# Tuning a minibinder against an anti-sigma factor antagonist

The target is an anti-sigma factor antagonist from Actinomycetota.

Target sequence: MGDGQGPAVLELEGEYDLDTVPEIDRFLRRTLGPLYHQDHLVIDLAGTTFVDSSFIAFLVRLASTLRARKRELLLVRPRGQVRKVFGIVGLANVVPVFETVEAARDSLTGGAVPVIPPAFAPAM

Starting binder sequence: SKEERKEFIEYLNEADFRALAFQFGEIDEEKLKEALEKLKEKSEEVKESSEGDEKKNIKELIDLIEKILSEPSFKKVDPKDFEKLKKLRHKLAQ

Predicted starting complex, target first:
Amino acid sequence: MGDGQGPAVLELEGEYDLDTVPEIDRFLRRTLGPLYHQDHLVIDLAGTTFVDSSFIAFLVRLASTLRARKRELLLVRPRGQVRKVFGIVGLANVVPVFETVEAARDSLTGGAVPVIPPAFAPAM
Amino acid sequence: SKEERKEFIEYLNEADFRALAFQFGEIDEEKLKEALEKLKEKSEEVKESSEGDEKKNIKELIDLIEKILSEPSFKKVDPKDFEKLKKLRHKLAQ
């Protein structure tokens, strides 16, 4: 899926809640296979306009599943309501959050530290 | 009013998110308590202008909040009650 040049990138558009979150897992299984959780995964949230607590729970559990296999879930470009929610729950302390896909990919190659201030800075 | 309902949904969303953060183990109980108390107060206000199934769901929400707040610690809260909060939020936010 990622053509061998980096992790797969899932672009999420629209609203994700109790009714629609299960579709993410089904989509990932269809496009990346049933073992998609055994490799790094980037989720791009630039087009995501609304999330609820079921989406956050899904992300945390997915990140935990990947981390058990020494892989990372990386989140990119939360905006608007999504960014506010991430702040409320302290999600950046649990799942790495980046301003660009490139920054997320760089984090996997061993210690690229952003020298450019990000628009969204994870909590220390 | 429409402003009251918008504000009510905002409080409902915040309480739901803080309950979730607490269930993942690392969020301040005081912030969850504050969110639930504010949600209860707002729920009482909007209940009086609500009707039918919405009013029934708001009454159920108030009862649930009182049950959760009655526990000596949120760690003692039945996980099904936090699930019920999530489900009520989904119904009421429709």

Every structure and every change in binding described here is a computed prediction, not a measurement.

## 1. D16→N

Is the D16→N variant a stronger binder than the starting design? No, it is predicted to be weaker.

D16, in the binder's first helix, hydrogen-bonds to target S53. Asparagine is similar in shape but uncharged, and the variant cannot be placed reliably on the target. The charged carboxylate may be the better partner for the serine hydroxyl. The starting sequence remains the working design.

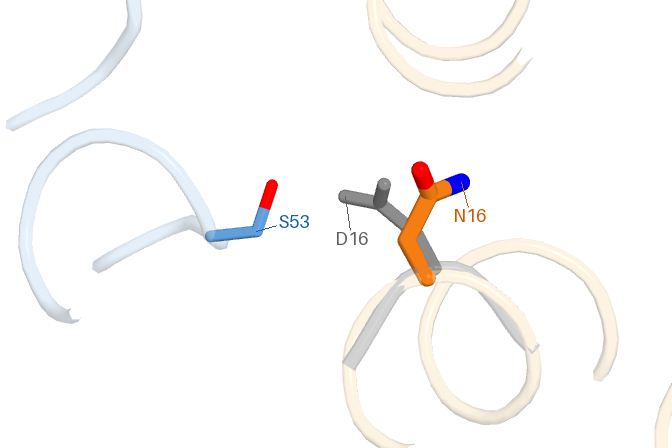
D16→N near target S53, with the variant laid onto the earlier design's pose, the old side chain in gray, the new one in orange and the target in blue. Throughout, dashed lines are the polar contacts of just the one model drawn; the text goes by what most predictions agree on, which may be fewer bonds.

## 2. A21→V

What effect does A21→V have on affinity? Predicted affinity decreases.

A21, also in the first helix, rests against target V89. With valine, the model finds no convincing bound arrangement. Perhaps there is room for a methyl group here but not for a branched side chain. Alanine stays.

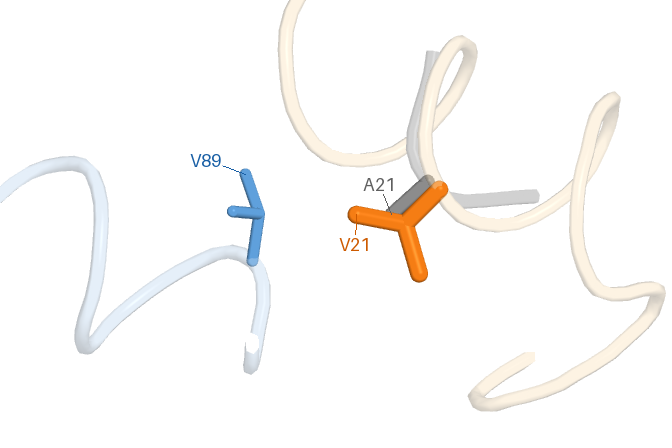
A21→V beside target V89.

## 3. E26→I

Does binding get worse or better with E26→I? Far better, according to the prediction.

E26 lies in a binder loop and has no lasting contact with the target. Isoleucine settles against target V89, G90 and V94, and binder F24 gains a contact with target R61. A hydrocarbon side chain probably covers this nonpolar patch in a way that charged glutamate cannot. This variant becomes the working design.

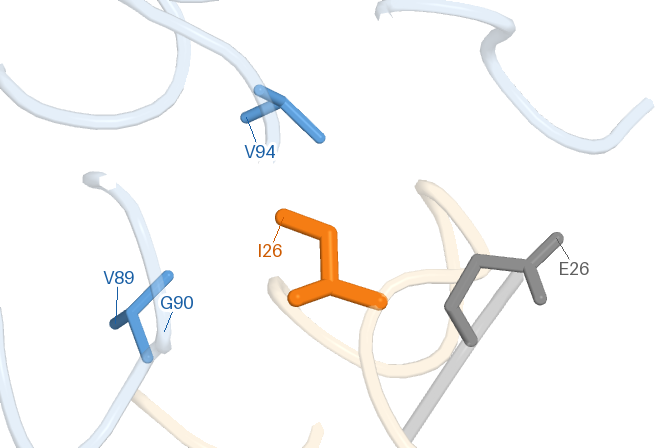
E26→I with target V89, G90 and V94.

## 4. R18→L

How does R18→L look for binding? Poor: modelled binding deteriorates.

Binder R18, in the first helix, only grazes target I88. Leucine packs against it properly, but binder F24 loses its contact with target R61. The local gain may not make up for a disturbance farther along the helix, and the mutation is dropped.

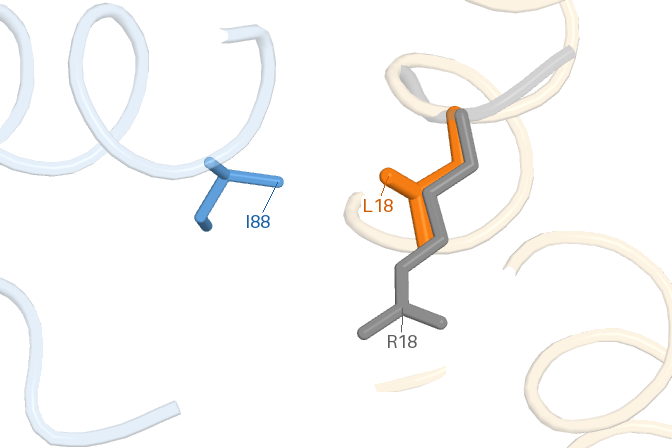
R18→L beside target I88.

## 5. F17→Y

Is F17→Y a gain, a loss or neutral for binding? It is a large predicted loss.

Binder F17, in the first helix, sits among target D52, S53, I56, V85 and V89. Tyrosine hydrogen-bonds to target Q81 and the backbone of V51 and picks up I88, but it gives up I56 and V89. Binder F24 also parts from target R61. Accommodating the hydroxyl seems to pull the ring away from useful nonpolar packing. Phenylalanine stays.

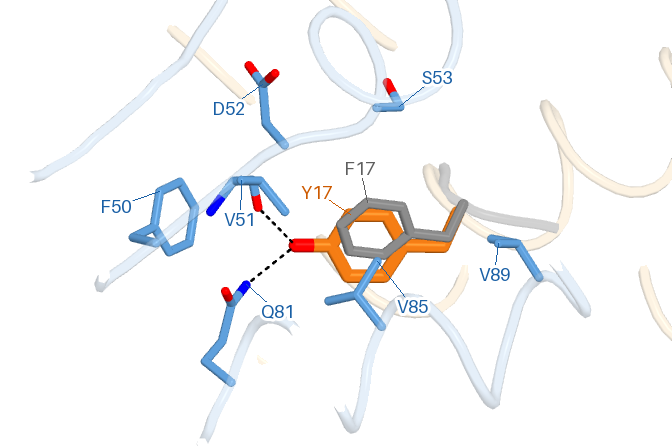
F17→Y among target residues including V51, D52, S53, Q81, V85 and V89.

## 6. R18→I

Does R18→I make a stronger binder than the working design? No, it is computed to be weaker.

Like leucine, isoleucine turns a glancing touch on target I88 into real packing, and this time no other contact disappears. The contacts therefore do not explain the decline. Arginine may help through its charge, its solvation or its liking for helices, and it is retained.

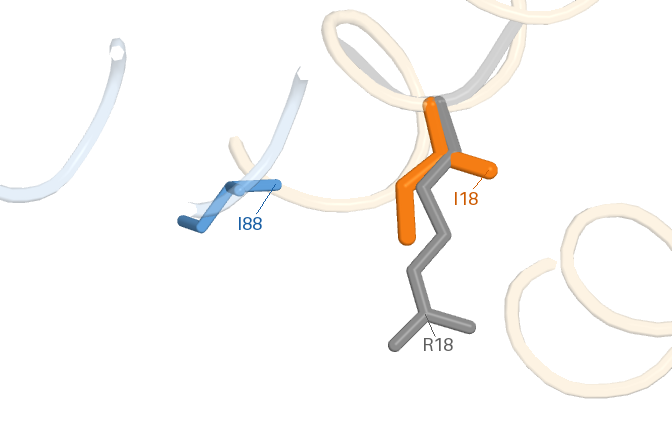
R18→I beside target I88.

## 7. L20→W

How does L20→W affect affinity? Predicted affinity falls sharply.

L20, in the binder's first helix, lies against target S53, I56 and A57. Tryptophan keeps these and reaches V60 and V89 too, but its neighbors pay: binder F24 loses target A57 and R61, and binder I26 loses target G90. The large ring probably props the surfaces apart. The working design is unchanged.

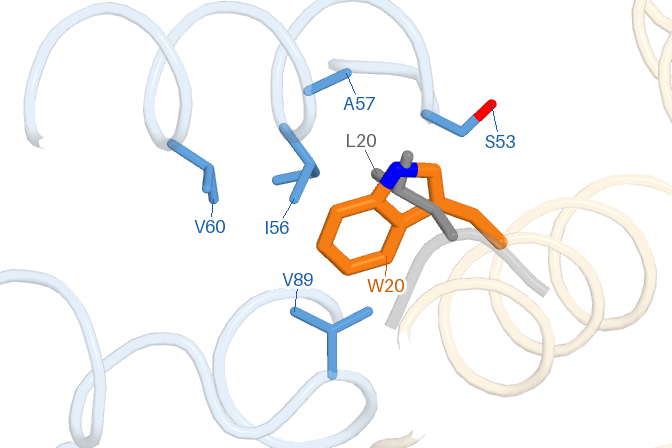
L20→W with target S53, I56, A57, V60 and V89.

## 8. F17→W

Would you expect worse or better binding from F17→W? The prediction is much worse.

Phenylalanine fits between target D52, S53 and the nonpolar I56, V85 and V89, whereas the tryptophan variant has no dependable bound structure. Together with the tyrosine result, this suggests that the site cannot take anything larger than phenylalanine. The variant is set aside.

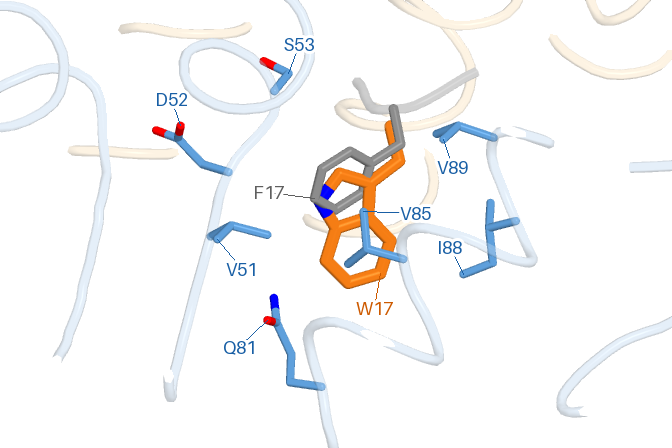
F17→W near target residues including D52, S53, V85, I88 and V89.

## 9. I27→F

What is the outlook for I27→F? Very poor, with a large drop in modelled binding.

Binder loop residue I27 just brushes target V89, and phenylalanine holds no contact at all. Elsewhere, binder R18 gains target I88 and F24 gains I56, while binder F17 loses target I56, L20 loses A57 and F24 loses R61. Such scattered changes suggest that the bulky ring shifts how the binder sits. Isoleucine stays.

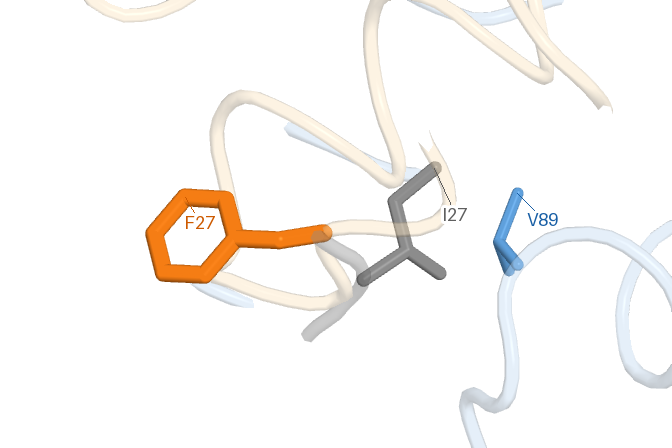
I27→F near target V89.

## 10. L20→V

Would you label L20→V a gain, a loss or neutral? It is a predicted gain.

Valine touches the same target residues as leucine: S53, I56 and A57. The contacts alone do not account for the improvement, though a shorter side chain may fill this spot with less crowding. The working design now carries E26→I/L20→V.

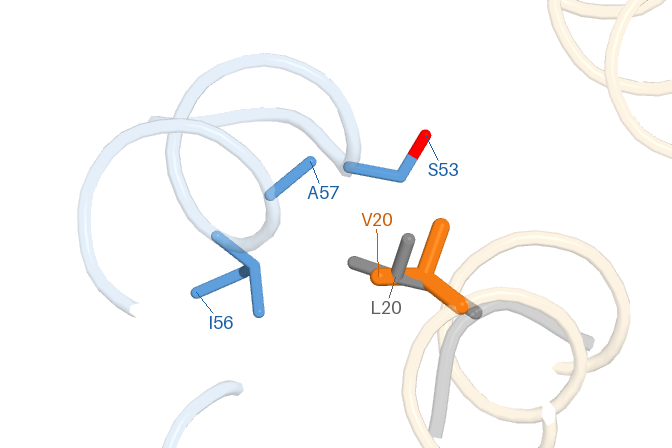
L20→V with target S53, I56 and A57.

## 11. V20→A

Is the V20→A variant stronger than the working design? No, its predicted binding is far weaker.

Alanine lets go of target I56 and A57 and scarcely reaches S53, all of which valine packs against. It probably leaves a gap. With tryptophan apparently too large and alanine too small, valine is the best fit tried and is kept.

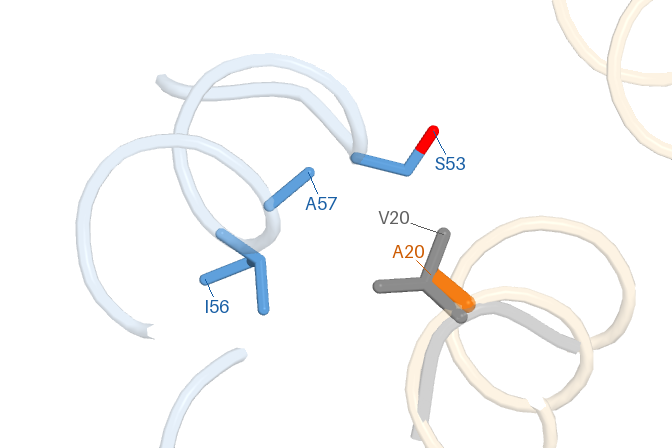
V20→A with target S53, I56 and A57.

## 12. K86→A

What does K86→A do to affinity? It has no discernible effect on predicted affinity.

K86, in the binder's fourth helix, skims target L18, S53, S54 and A57. Alanine still lightly touches L18 and S53. These marginal contacts seem to contribute little, and with no advantage to alanine, the working design keeps lysine.

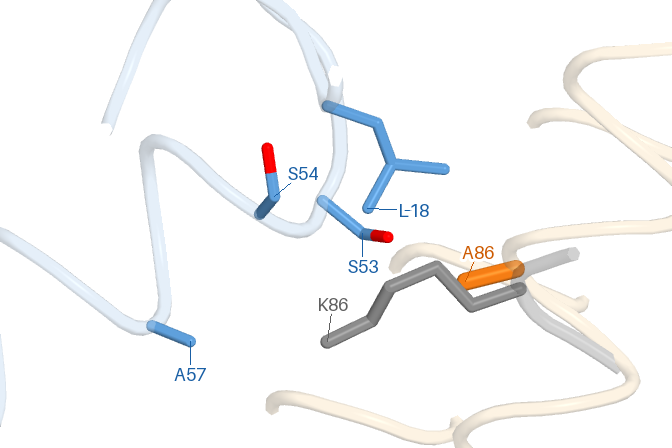
K86→A near target L18, S53, S54 and A57.

## 13. A21→Q

Does A21→Q leave binding worse or better? Far worse, in the prediction.

Glutamine puts a long, polar side chain where alanine meets target V89, and no trustworthy complex emerges. Since nonpolar valine also lowers predicted binding here, size is the likely shared problem, perhaps compounded by polarity. Alanine is retained.

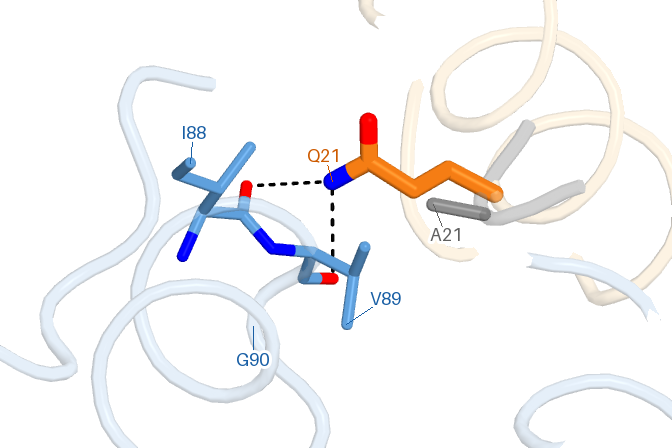
A21→Q near target I88, V89 and G90.

## 14. F17→L

How does F17→L look? Promising: modelled binding improves.

Leucine keeps phenylalanine's contacts with target S53, V85 and V89, drops D52 and I56, and adds I88. Binder K86 also comes to rest against target L18. In keeping with the results for the larger rings, this mostly nonpolar site seems to prefer a compact, flexible side chain. The working design becomes E26→I/L20→V/F17→L.

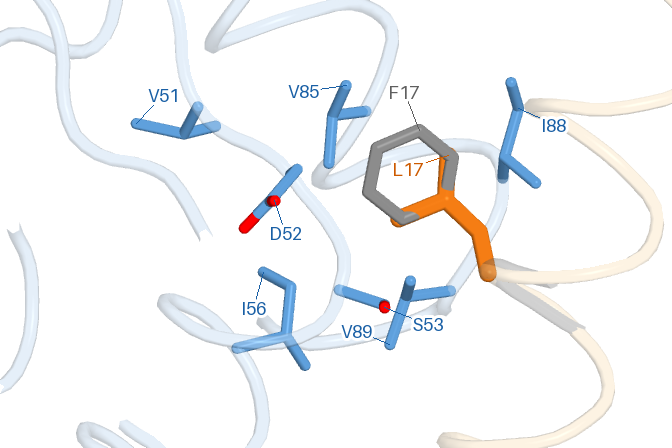
F17→L among target residues including S53, V85, I88 and V89.

## 15. I27→V

Does I27→V count as a gain, a loss or neutral? It is neutral for predicted binding.

Isoleucine grazes target V89, and valine grazes both I88 and V89. Neither packs firmly, so this position seems to tolerate a small trim, although not the bulk of phenylalanine. Isoleucine remains.

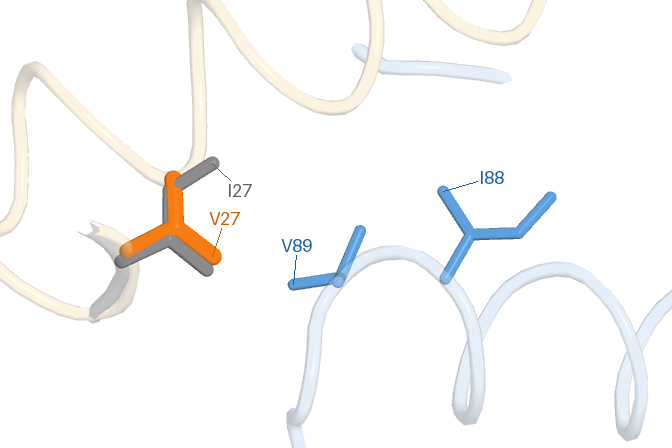
I27→V near target I88 and V89.

## 16. R89→M

Does the R89→M variant bind more strongly than the working design? No, it is expected to bind more weakly.

Binder R89, in the fourth helix, forms a salt bridge with target D52. Uncharged methionine cannot do so and finds no stable contact. Binder V20 also loses target I56, and binder K86 and H90 both lose target L18. The salt bridge may help hold this helix against the target, and arginine is kept.

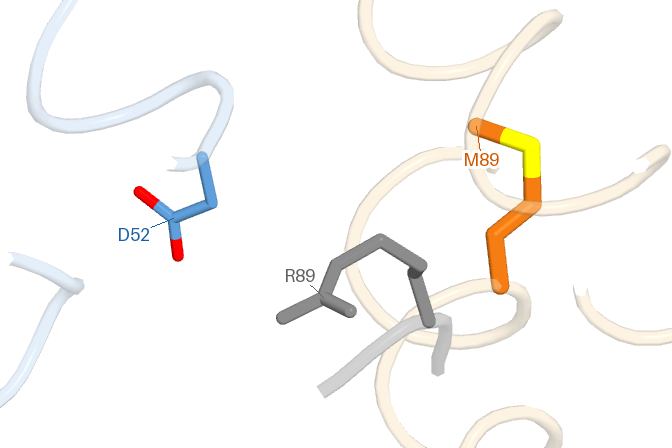
R89→M near target D52.

## 17. I26→S

What happens to affinity with I26→S? Computed affinity decreases greatly.

Serine trades isoleucine's packing on target V89, G90 and V94 for a hydrogen bond to the V89 backbone. Binder F24 loses target R61, and binder K86 loses target L18. The polar bond appears to be a poor substitute for covering the nonpolar patch, so isoleucine stays.

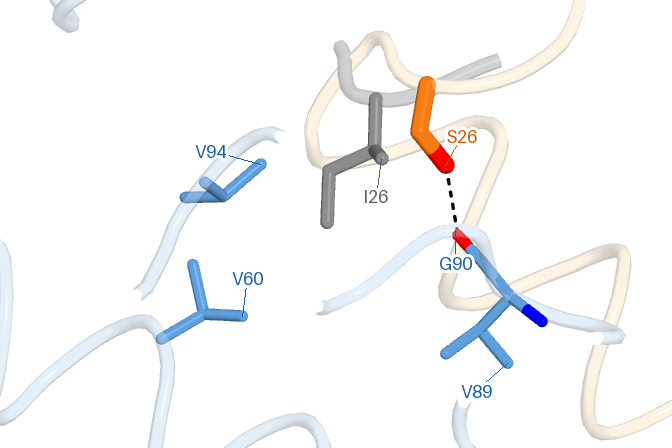
I26→S with target V60, V89, G90 and V94.

## 18. I26→E

Is binding worse or better with I26→E? It is predicted to be much worse.

This restores the original glutamate, which now hydrogen-bonds to target N93 and touches V94 but lacks isoleucine's contacts with V89 and G90. Binder V20, F24 and K86 lose target A57, R61 and L18, respectively. As with serine, polar contact does not seem to replace hydrophobic burial. The reversal is not adopted.

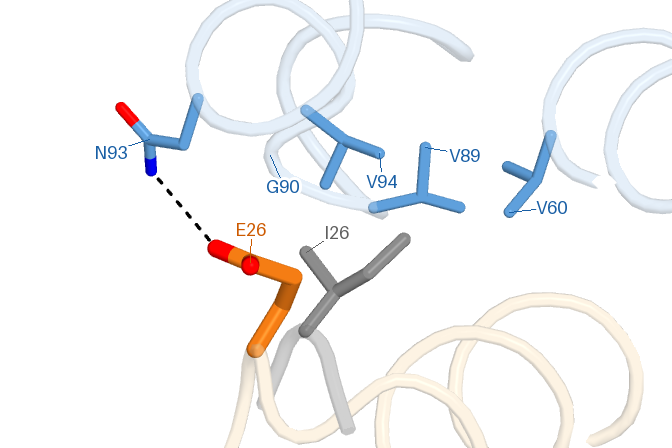
I26→E with target V60, V89, G90, N93 and V94.

## 19. D16→S

How does D16→S fare? Poorly, as modelled binding declines.

Serine preserves the hydrogen bond to target S53, though binder K86 slips off target L18. Both neutral replacements tried here fall short of aspartate, which suggests that its charge or geometry matters beyond simply making a hydrogen bond. Aspartate stays.

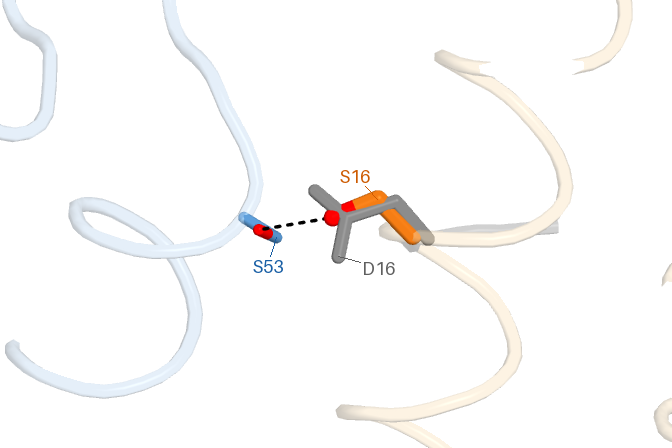
D16→S beside target S53.

## The best design

The best design carries F17→L/L20→V/E26→I. It is predicted to bind far better than the starting design, and its interface is modelled with confidence.

Final binder sequence: SKEERKEFIEYLNEADLRAVAFQFGIIDEEKLKEALEKLKEKSEEVKESSEGDEKKNIKELIDLIEKILSEPSFKKVDPKDFEKLKKLRHKLAQ

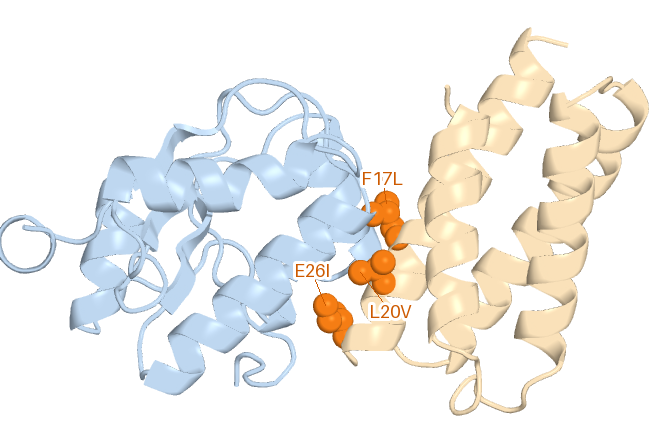
The whole final complex, with the target in pale blue, the binder in pale orange and the side chains that differ from the start as orange spheres.

## What this target wants from a binder

The predictions favor nonpolar side chains of carefully matched size along the binder's first helix and the following loop. Leucine suits position 17, against target V85, I88 and V89. Valine suits position 20, against target S53, I56 and A57, and alanine suits position 21, against V89. Isoleucine at position 26 covers target V89, G90 and V94 and brings the largest predicted gain. Binder F24 lies on target A57, V60 and R61 but is never mutated, so its preferences are untested.

Around this core, the predictions favor keeping two charged binder residues: D16, which hydrogen-bonds to target S53, and R89, which pairs with target D52. Binder H90, also untested, packs on the target's D17–D19 loop and hydrogen-bonds to D19. Shortening binder K86 to alanine or I27 to valine makes little difference.

The predictions argue against tyrosine or tryptophan at binder position 17, tryptophan or alanine at 20, enlargement at 21, polar residues at 26 and phenylalanine at 27. They also favor arginine over leucine or isoleucine at 18. Added contacts and new hydrogen bonds are not enough on their own: the better modelled designs cover the target's nonpolar surface without displacing the neighboring side chains.